Design review of a minibinder against a SUI1 domain-containing protein

A loop asparagine, reached by two binder helices at once, marks this site on a SUI1 domain-containing protein from Eumetazoa. Around it lie a lysine-rich helix, several strands and a proline-bearing loop.

Target sequence: RERESVIHGRASDPFADASKGDDLLPAGTEDYIHIRIQQRNGRKTLTTVQGIADDYDEKKLVKAFKKKFACNGTVIEHPEYGEVIQLQGDQRKNICQFLVEIGLAKDDQLKVHGF

Starting binder, 90 residues: GRKARIMDIQMEGMDILEAAMDDPGVSVAEVKGVVRDIVRFLRDLKKLVRKLVKDKRERDDLADFIDDGIDDVQTKAEYWMMRQAEKAAQ

Modelled complex:
Amino acid sequence: RERESVIHGRASDPFADASKGDDLLPAGTEDYIHIRIQQRNGRKTLTTVQGIADDYDEKKLVKAFKKKFACNGTVIEHPEYGEVIQLQGDQRKNICQFLVEIGLAKDDQLKVHGF
Amino acid sequence: GRKARIMDIQMEGMDILEAAMDDPGVSVAEVKGVVRDIVRFLRDLKKLVRKLVKDKRERDDLADFIDDGIDDVQTKAEYWMMRQAEKAAQ
């Protein structure tokens, strides 16, 4: 039995809103880490993290997220955005706090969508 | 606890899948087989949880956690297969 693809469905594409809110970005910031939320299959919330610098090992970072937040997650290879971290649940606040805490990002490098 | 052990099992399965996907000689059929094997194992684990864990709240929470792990495997495979189809069209 074949499921519908994760990108099919109403407003379920986490990247559909990529152009929104650009006029609110701080001046001079060019490379953002994008944190997005999506509902999948009607009820489950997913959080995606896109734009982490290539010199970080995203697979290890996902393992750290999973243990710290007690959630499931993986790295997907998105056809448009490349490697994207996907976590189960609404992890937007947790991700922002953790990335700032470990020094991977500053608050002004994080663009949180859906809030 | 039980959830932490289940998480370790799921991470090991994901490592196996990722190793297969990173093999430049792997076929789509081979990756599908790995996904099927992992999903089957996790579904069997969910059945054991439902049979052996007596507390209903803990049982349902663990079953949901396993379902999330299955969803991760399937989602990762779907994106990987879309990527392979895109490469083949070029």

All structures and binding outcomes here are computational estimates, and none has been measured.

The asparagine is the target's Asn72. In the starting design it meets Gln10 from binder helix 1 and Phe65, Asp68 and Asp72 from helix 3. Helix 1 also runs along the target's lysines, while helix 3 crosses the strands. Every mutation is made in the binder, and each mutant is built on and compared with the current lead, the best design so far.

1. Mutating aspartate 67 to glutamate and aspartate 68 to lysine, both in helix 3, makes predicted binding much weaker. Asp67 only grazes target Lys44, but Asp68 forms a salt bridge with it and rests against target Asn72 and Gln88. The mutant cannot be placed reliably, plausibly because an attraction to Lys44 becomes a repulsion. The starting design remains the lead.

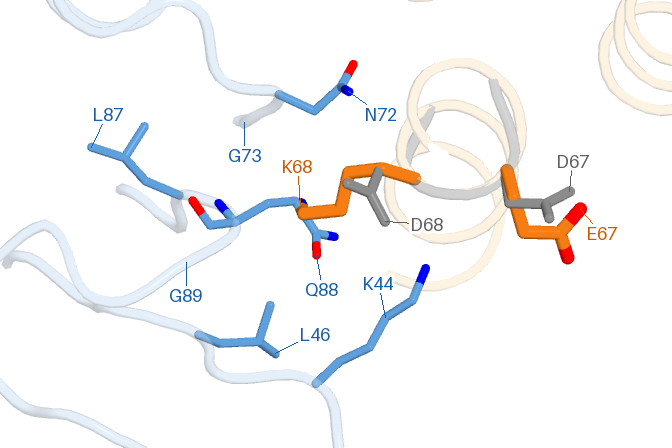
Aspartate 68 to lysine and aspartate 67 to glutamate, overlaid on the earlier pose near target Lys44, Asn72 and Gln88, with old side chains gray, new ones orange and target residues blue. Each close-up shows one of several predicted models, with close polar atoms joined by dashes; only those that persist from model to model count as bonds in the text.

2. With glutamate 18 to isoleucine in helix 1 and tyrosine 79 to serine in helix 3, computed binding goes down sharply. Glu18 lies against target Lys59, and Tyr79 covers target Ile76, His78 and Pro79. No dependable pose emerges. Serine is probably too small to replace the ring, though either mutation could be responsible, and both are dropped.

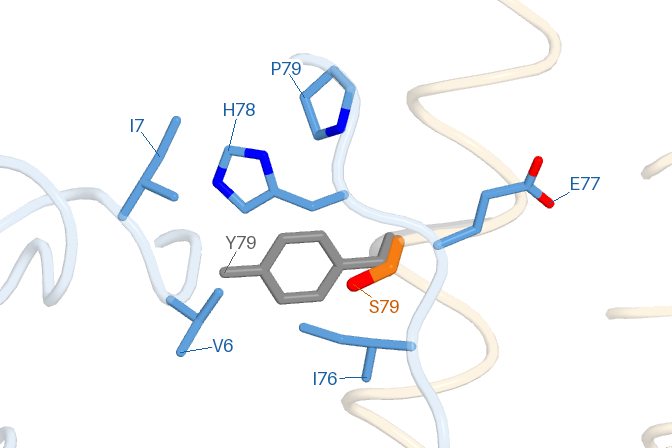
Tyrosine 79 to serine, overlaid on the earlier pose beside target Ile76, His78 and Pro79.

3. Changing arginine 2 to leucine in helix 1 and methionine 82 to lysine in helix 3 is predicted to be advantageous. Neither position holds a consistent target contact before or after, so the contacts do not explain the gain. This mutant becomes the current lead.

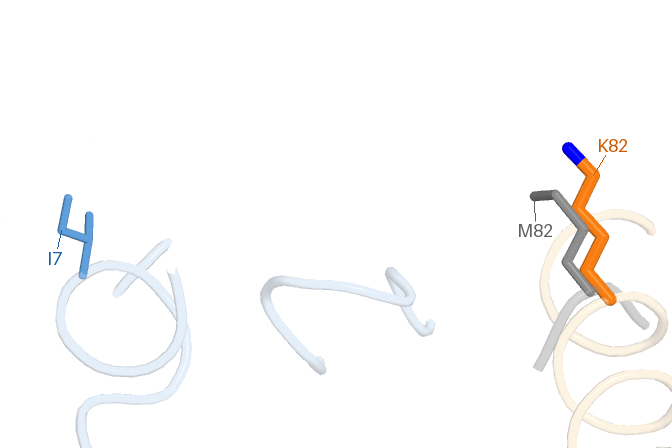
Methionine 82 to lysine, shown with target Ile7.

4. Glutamate 18 to aspartate, paired with aspartate 68 to alanine, makes the modelled interaction much weaker and leaves the pose uncertain. Alanine cannot keep the salt bridge to target Lys44, and the shorter Asp18 may fall short of target Lys59. Losing the acid at 68 may be costly even without a charge reversal. Neither mutation is kept.

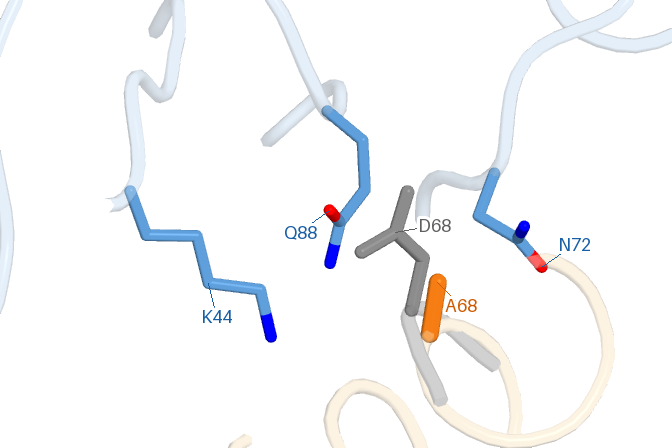
Aspartate 68 to alanine, with target Lys44, Asn72 and Gln88.

5. For methionine 11 to aspartate in helix 1 and lysine 76 to histidine in helix 3, predicted binding is weaker. Position 11 trades packing against target Lys63 and Lys67 for a salt bridge to target Lys66. His76 keeps the hydrogen bond to the backbone of target Val75 but loses the lysine's hydrogen bond and packing with target Thr74. Either change could account for the decline, and the lead stands.

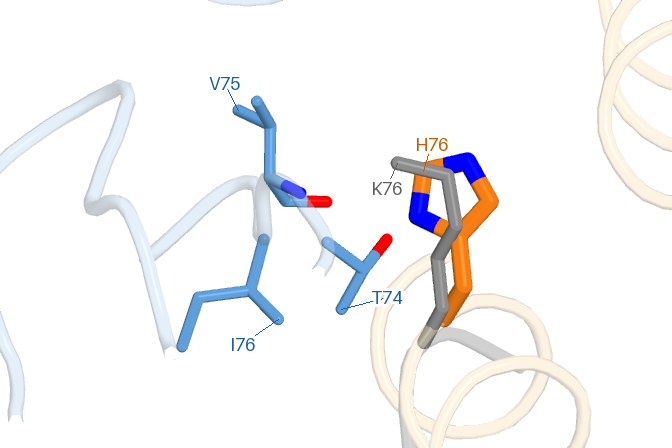
Lysine 76 to histidine, beside target Thr74, Val75 and Ile76.

6. Combining glutamate 18 to tyrosine with threonine 75 to glutamine is predicted to be severely damaging. In the lead, Glu18 touches target Lys59, and Thr75 in helix 3 hydrogen-bonds to target Arg40. Both replacements are larger and may fit poorly, but there is no trustworthy pose to inspect. Both are discarded.

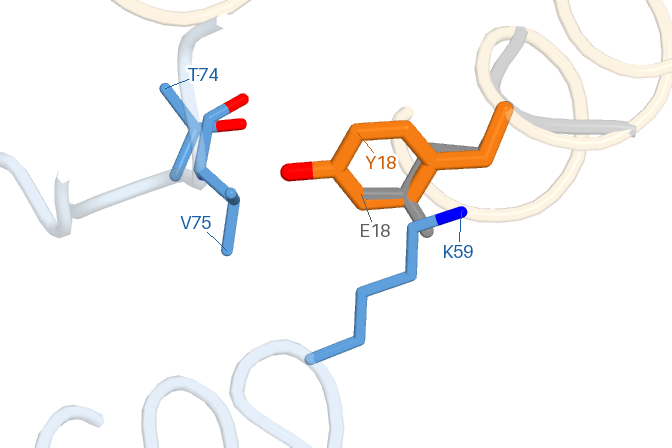
Glutamate 18 to tyrosine, overlaid on the earlier pose near target Lys59, Thr74 and Val75.

7. Mutating aspartate 15 to proline and glutamate 18 to aspartate sends computed binding far down, with no settled pose. Proline removes a salt bridge to target Lys63 and, lacking a backbone amide hydrogen, may distort helix 1. The side chain facing target Lys59 also shortens. The lead is unchanged.

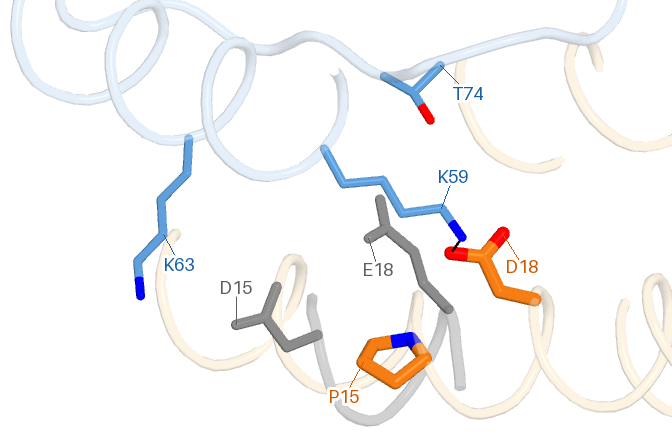
Glutamate 18 to aspartate and aspartate 15 to proline, with target Lys59, Lys63 and Thr74.

8. With aspartate 22 to glutamate in helix 1 and aspartate 72 to threonine in helix 3, predicted binding is much weaker. Asp22 pairs with target Lys59. Binder Asp72 nestles against target Asn72, Gly73 and Thr74, hydrogen-bonding to the Gly73 backbone and to target Gln88. A branched, neutral threonine may not reproduce that fit. The mutant has no reliable placement and is set aside.

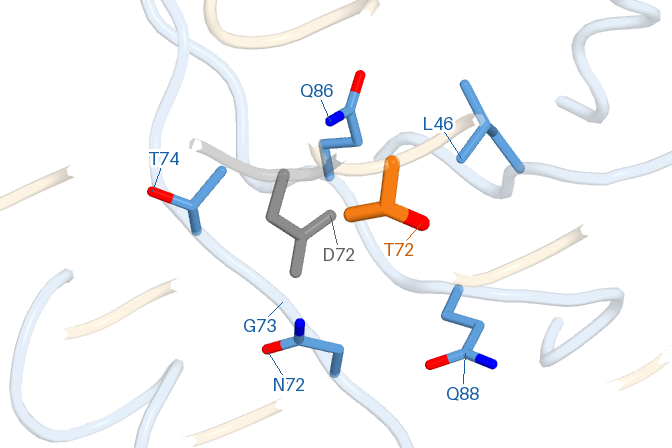
Aspartate 72 to threonine, among target Asn72, Gly73, Thr74 and Gln88.

9. Aspartate 8 to glutamate and aspartate 22 to glutamate, both in helix 1, make the modelled interaction weaker. Position 8 loses a glancing contact with target Lys67, while Glu22 keeps the salt bridge to target Lys59. Binder Arg83 gains packing against target Glu77, and binder Asp72 loses its packing against target Thr74. The lead stays, but this milder decline points to Thr72 as the larger problem in mutant 8.

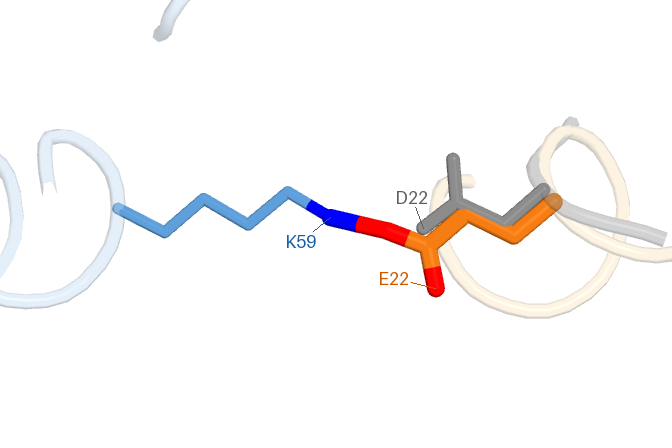
Aspartate 22 to glutamate, with target Lys59.

10. Changing aspartate 64 to proline and aspartate 72 to histidine is predicted to be highly damaging. Asp64 only brushes target Lys44, but proline may disturb helix 3, and histidine may be too bulky for the niche by target Gly73 and Gln88. The pose is unresolved, and neither mutation carries forward.

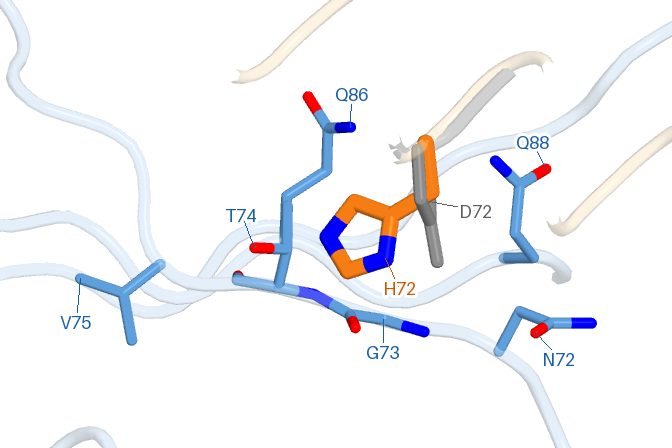
Aspartate 72 to histidine, overlaid on the earlier pose near target Gly73, Thr74 and Gln88.

11. With methionine 11 to aspartate and glutamate 86 to leucine, computed binding goes up. Asp11 again exchanges packing against target Lys63 and Lys67 for a salt bridge to target Lys66. Late in helix 3, Leu86 settles on target Pro79, which the glutamate hardly reached. Binder Arg83 gains packing and a salt bridge with target Glu77, while binder Asp72 loses packing against target Asn72. Since Asp11 also appears in mutant 5, the nonpolar match of leucine and proline is a plausible contributor, though it is not isolated. Both mutations enter the lead.

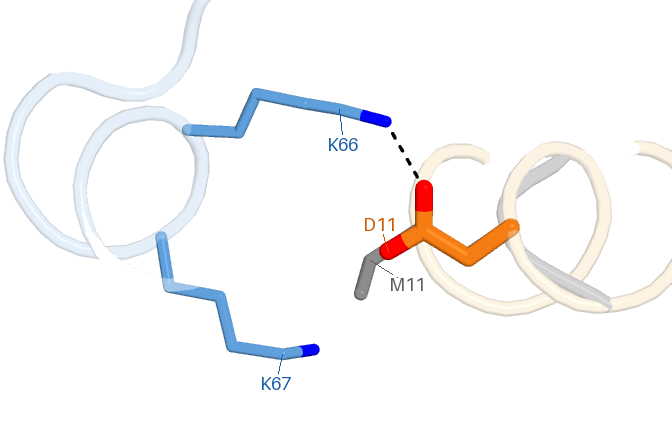
Methionine 11 to aspartate near target Lys66 and Lys67, with the old binder overlaid on the new pose.

12. Mutating aspartate 61 to glutamate and lysine 82 to methionine, both in helix 3, is predicted to be tolerated, with essentially no change. Position 61 has no lasting target contact either way. Lys82 by now leans on target Pro79, and methionine does likewise, suggesting that either long side chain serves. Binder Lys3 gains packing and a backbone hydrogen bond at target Ala70, without evident benefit. The current lead is retained.

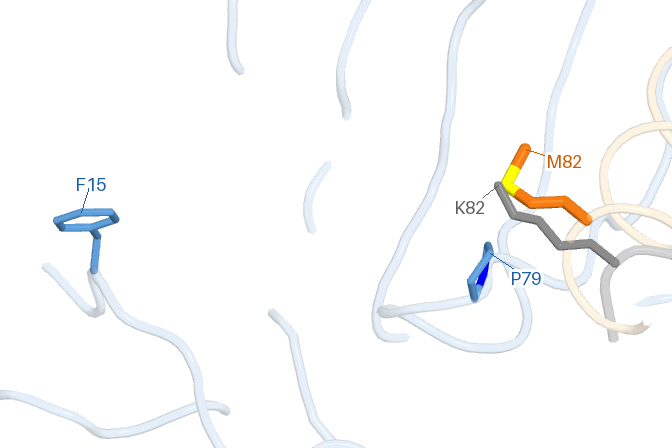
Lysine 82 to methionine, with target Phe15 and Pro79.

13. After lysine 76 to alanine and tyrosine 79 to histidine, the modelled interaction gets far weaker and no clear pose remains. Alanine's side chain cannot hydrogen-bond to the backbone of target Val75. Histidine offers a smaller, more polar ring where Tyr79 spans target Phe15, Ile76, His78 and Pro79. Both losses may matter, and the mutant is dropped.

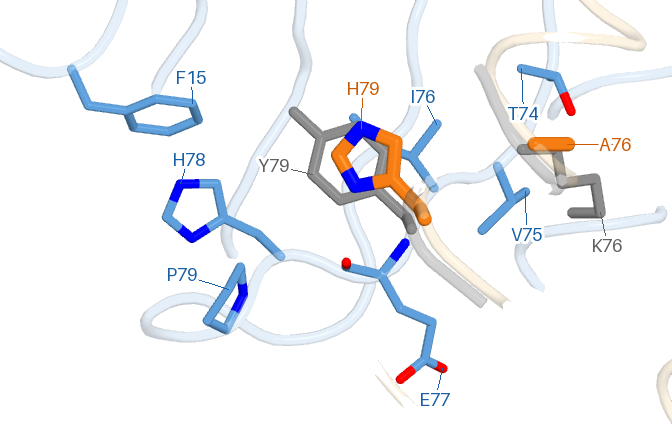
Tyrosine 79 to histidine and lysine 76 to alanine, with target Phe15, Val75, Ile76 and Pro79.

14. For aspartate 22 to glutamate and lysine 46 to methionine, predicted binding is stronger. Asp22 scarcely reaches target Lys59 in the current lead, and the longer glutamate restores the salt bridge. Position 46, in helix 2, makes no regular target contact in either form. The binder also shifts, adding salt bridges from its Asp67 to target Arg40 and Lys44, and from its Asp68 to Arg40. Given mutants 8 and 9, any benefit of Glu22 seems to depend on context. Both mutations are kept.

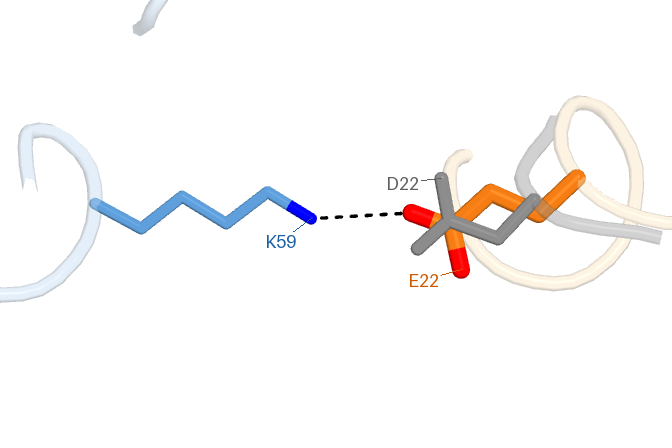
Aspartate 22 to glutamate, beside target Lys59.

15. Arginine 5 to isoleucine in helix 1, together with arginine 43 to lysine in helix 2, is predicted to be advantageous. Neither residue at position 5 engages the target consistently. Arg43 sits close to target Arg3, whereas Lys43, though still positive, has no persistent contact. Reduced repulsion may explain the gain, and the pair joins the lead.

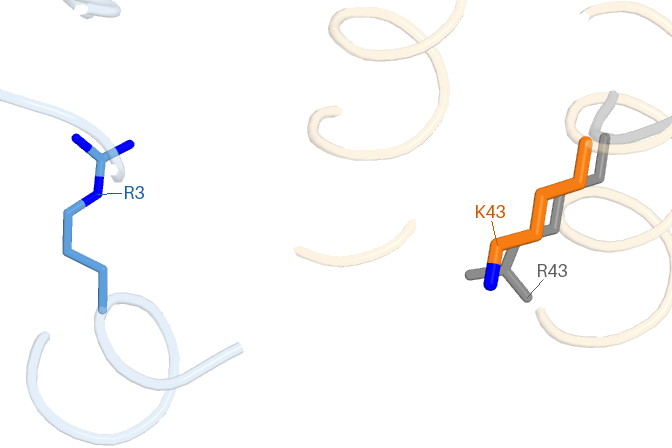
Arginine 43 to lysine, with target Arg3.

16. With aspartate 64 to proline and glutamate 78 to lysine, both in helix 3, computed binding goes down. Proline removes the salt bridge that Asp64 now makes with target Lys44, and position 78 loses a faint contact with target His8. Binder Asp67 and Asp68 lose their bridges to target Arg40, and Asp68 its backbone hydrogen bond to target Gln88. New links from binder Asp71, Asp72 and Thr75 to target Lys44, Gln86 and Arg40, respectively, apparently do not compensate. The lead stands.

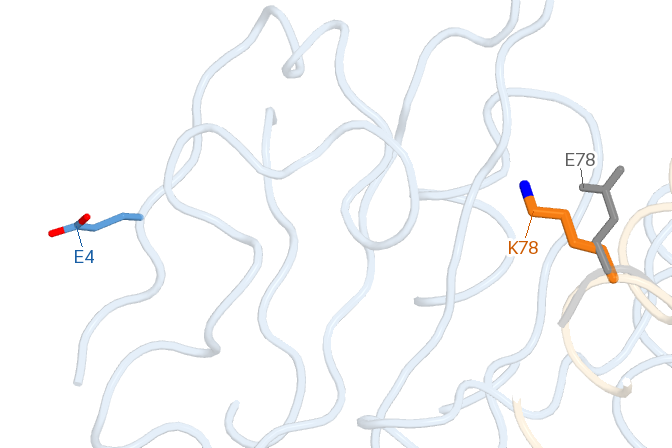
Glutamate 78 to lysine, shown with target Glu4.

The best design is mutant 15, whose predicted binding is much stronger than that of the start and whose interface is modelled with confidence. It carries Leu2, Ile5, Asp11, Glu22, Lys43, Met46, Lys82 and Leu86.

Final sequence: GLKAIIMDIQDEGMDILEAAMEDPGVSVAEVKGVVRDIVRFLKDLMKLVRKLVKDKRERDDLADFIDDGIDDVQTKAEYWMKRQALKAAQ

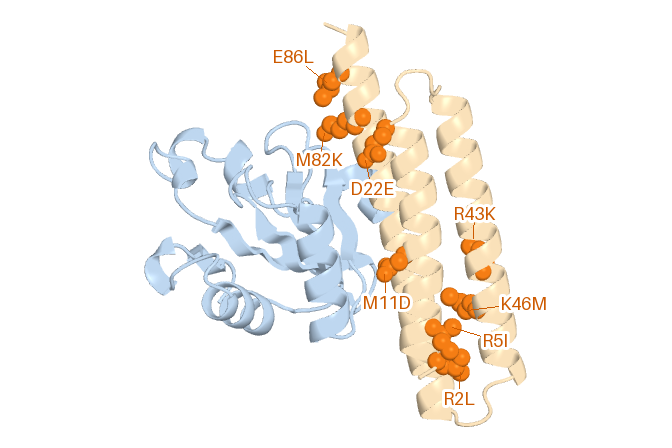
The final complex, with the target pale blue, the binder pale orange and side chains that differ from the start as orange spheres.

The predictions favor a binder that meets this target's basic residues with acids. On helix 3, aspartates 64, 67, 68 and 71 serve the patch formed by target Arg40 and Lys44. On helix 1, Asp11 pairs with target Lys66, and Glu18 and Glu22 reach target Lys59. Around target Asn72, the models retain the binder's polar Gln10, aromatic Phe65 and compact Asp72, with Lys76 bonding to the target backbone nearby. At target Pro79, they favor nonpolar packing from a large ring at binder position 79 and leucine at 86, alongside binder Arg83 paired with target Glu77.

The predictions argue against removing the acids at binder positions 68 and 72, replacing Glu18 or Lys76, shrinking Tyr79, or putting proline in the contacting helices. An arginine near target Arg3 may also be unfavorable. Because every mutant changes two positions, each of these preferences remains an inference.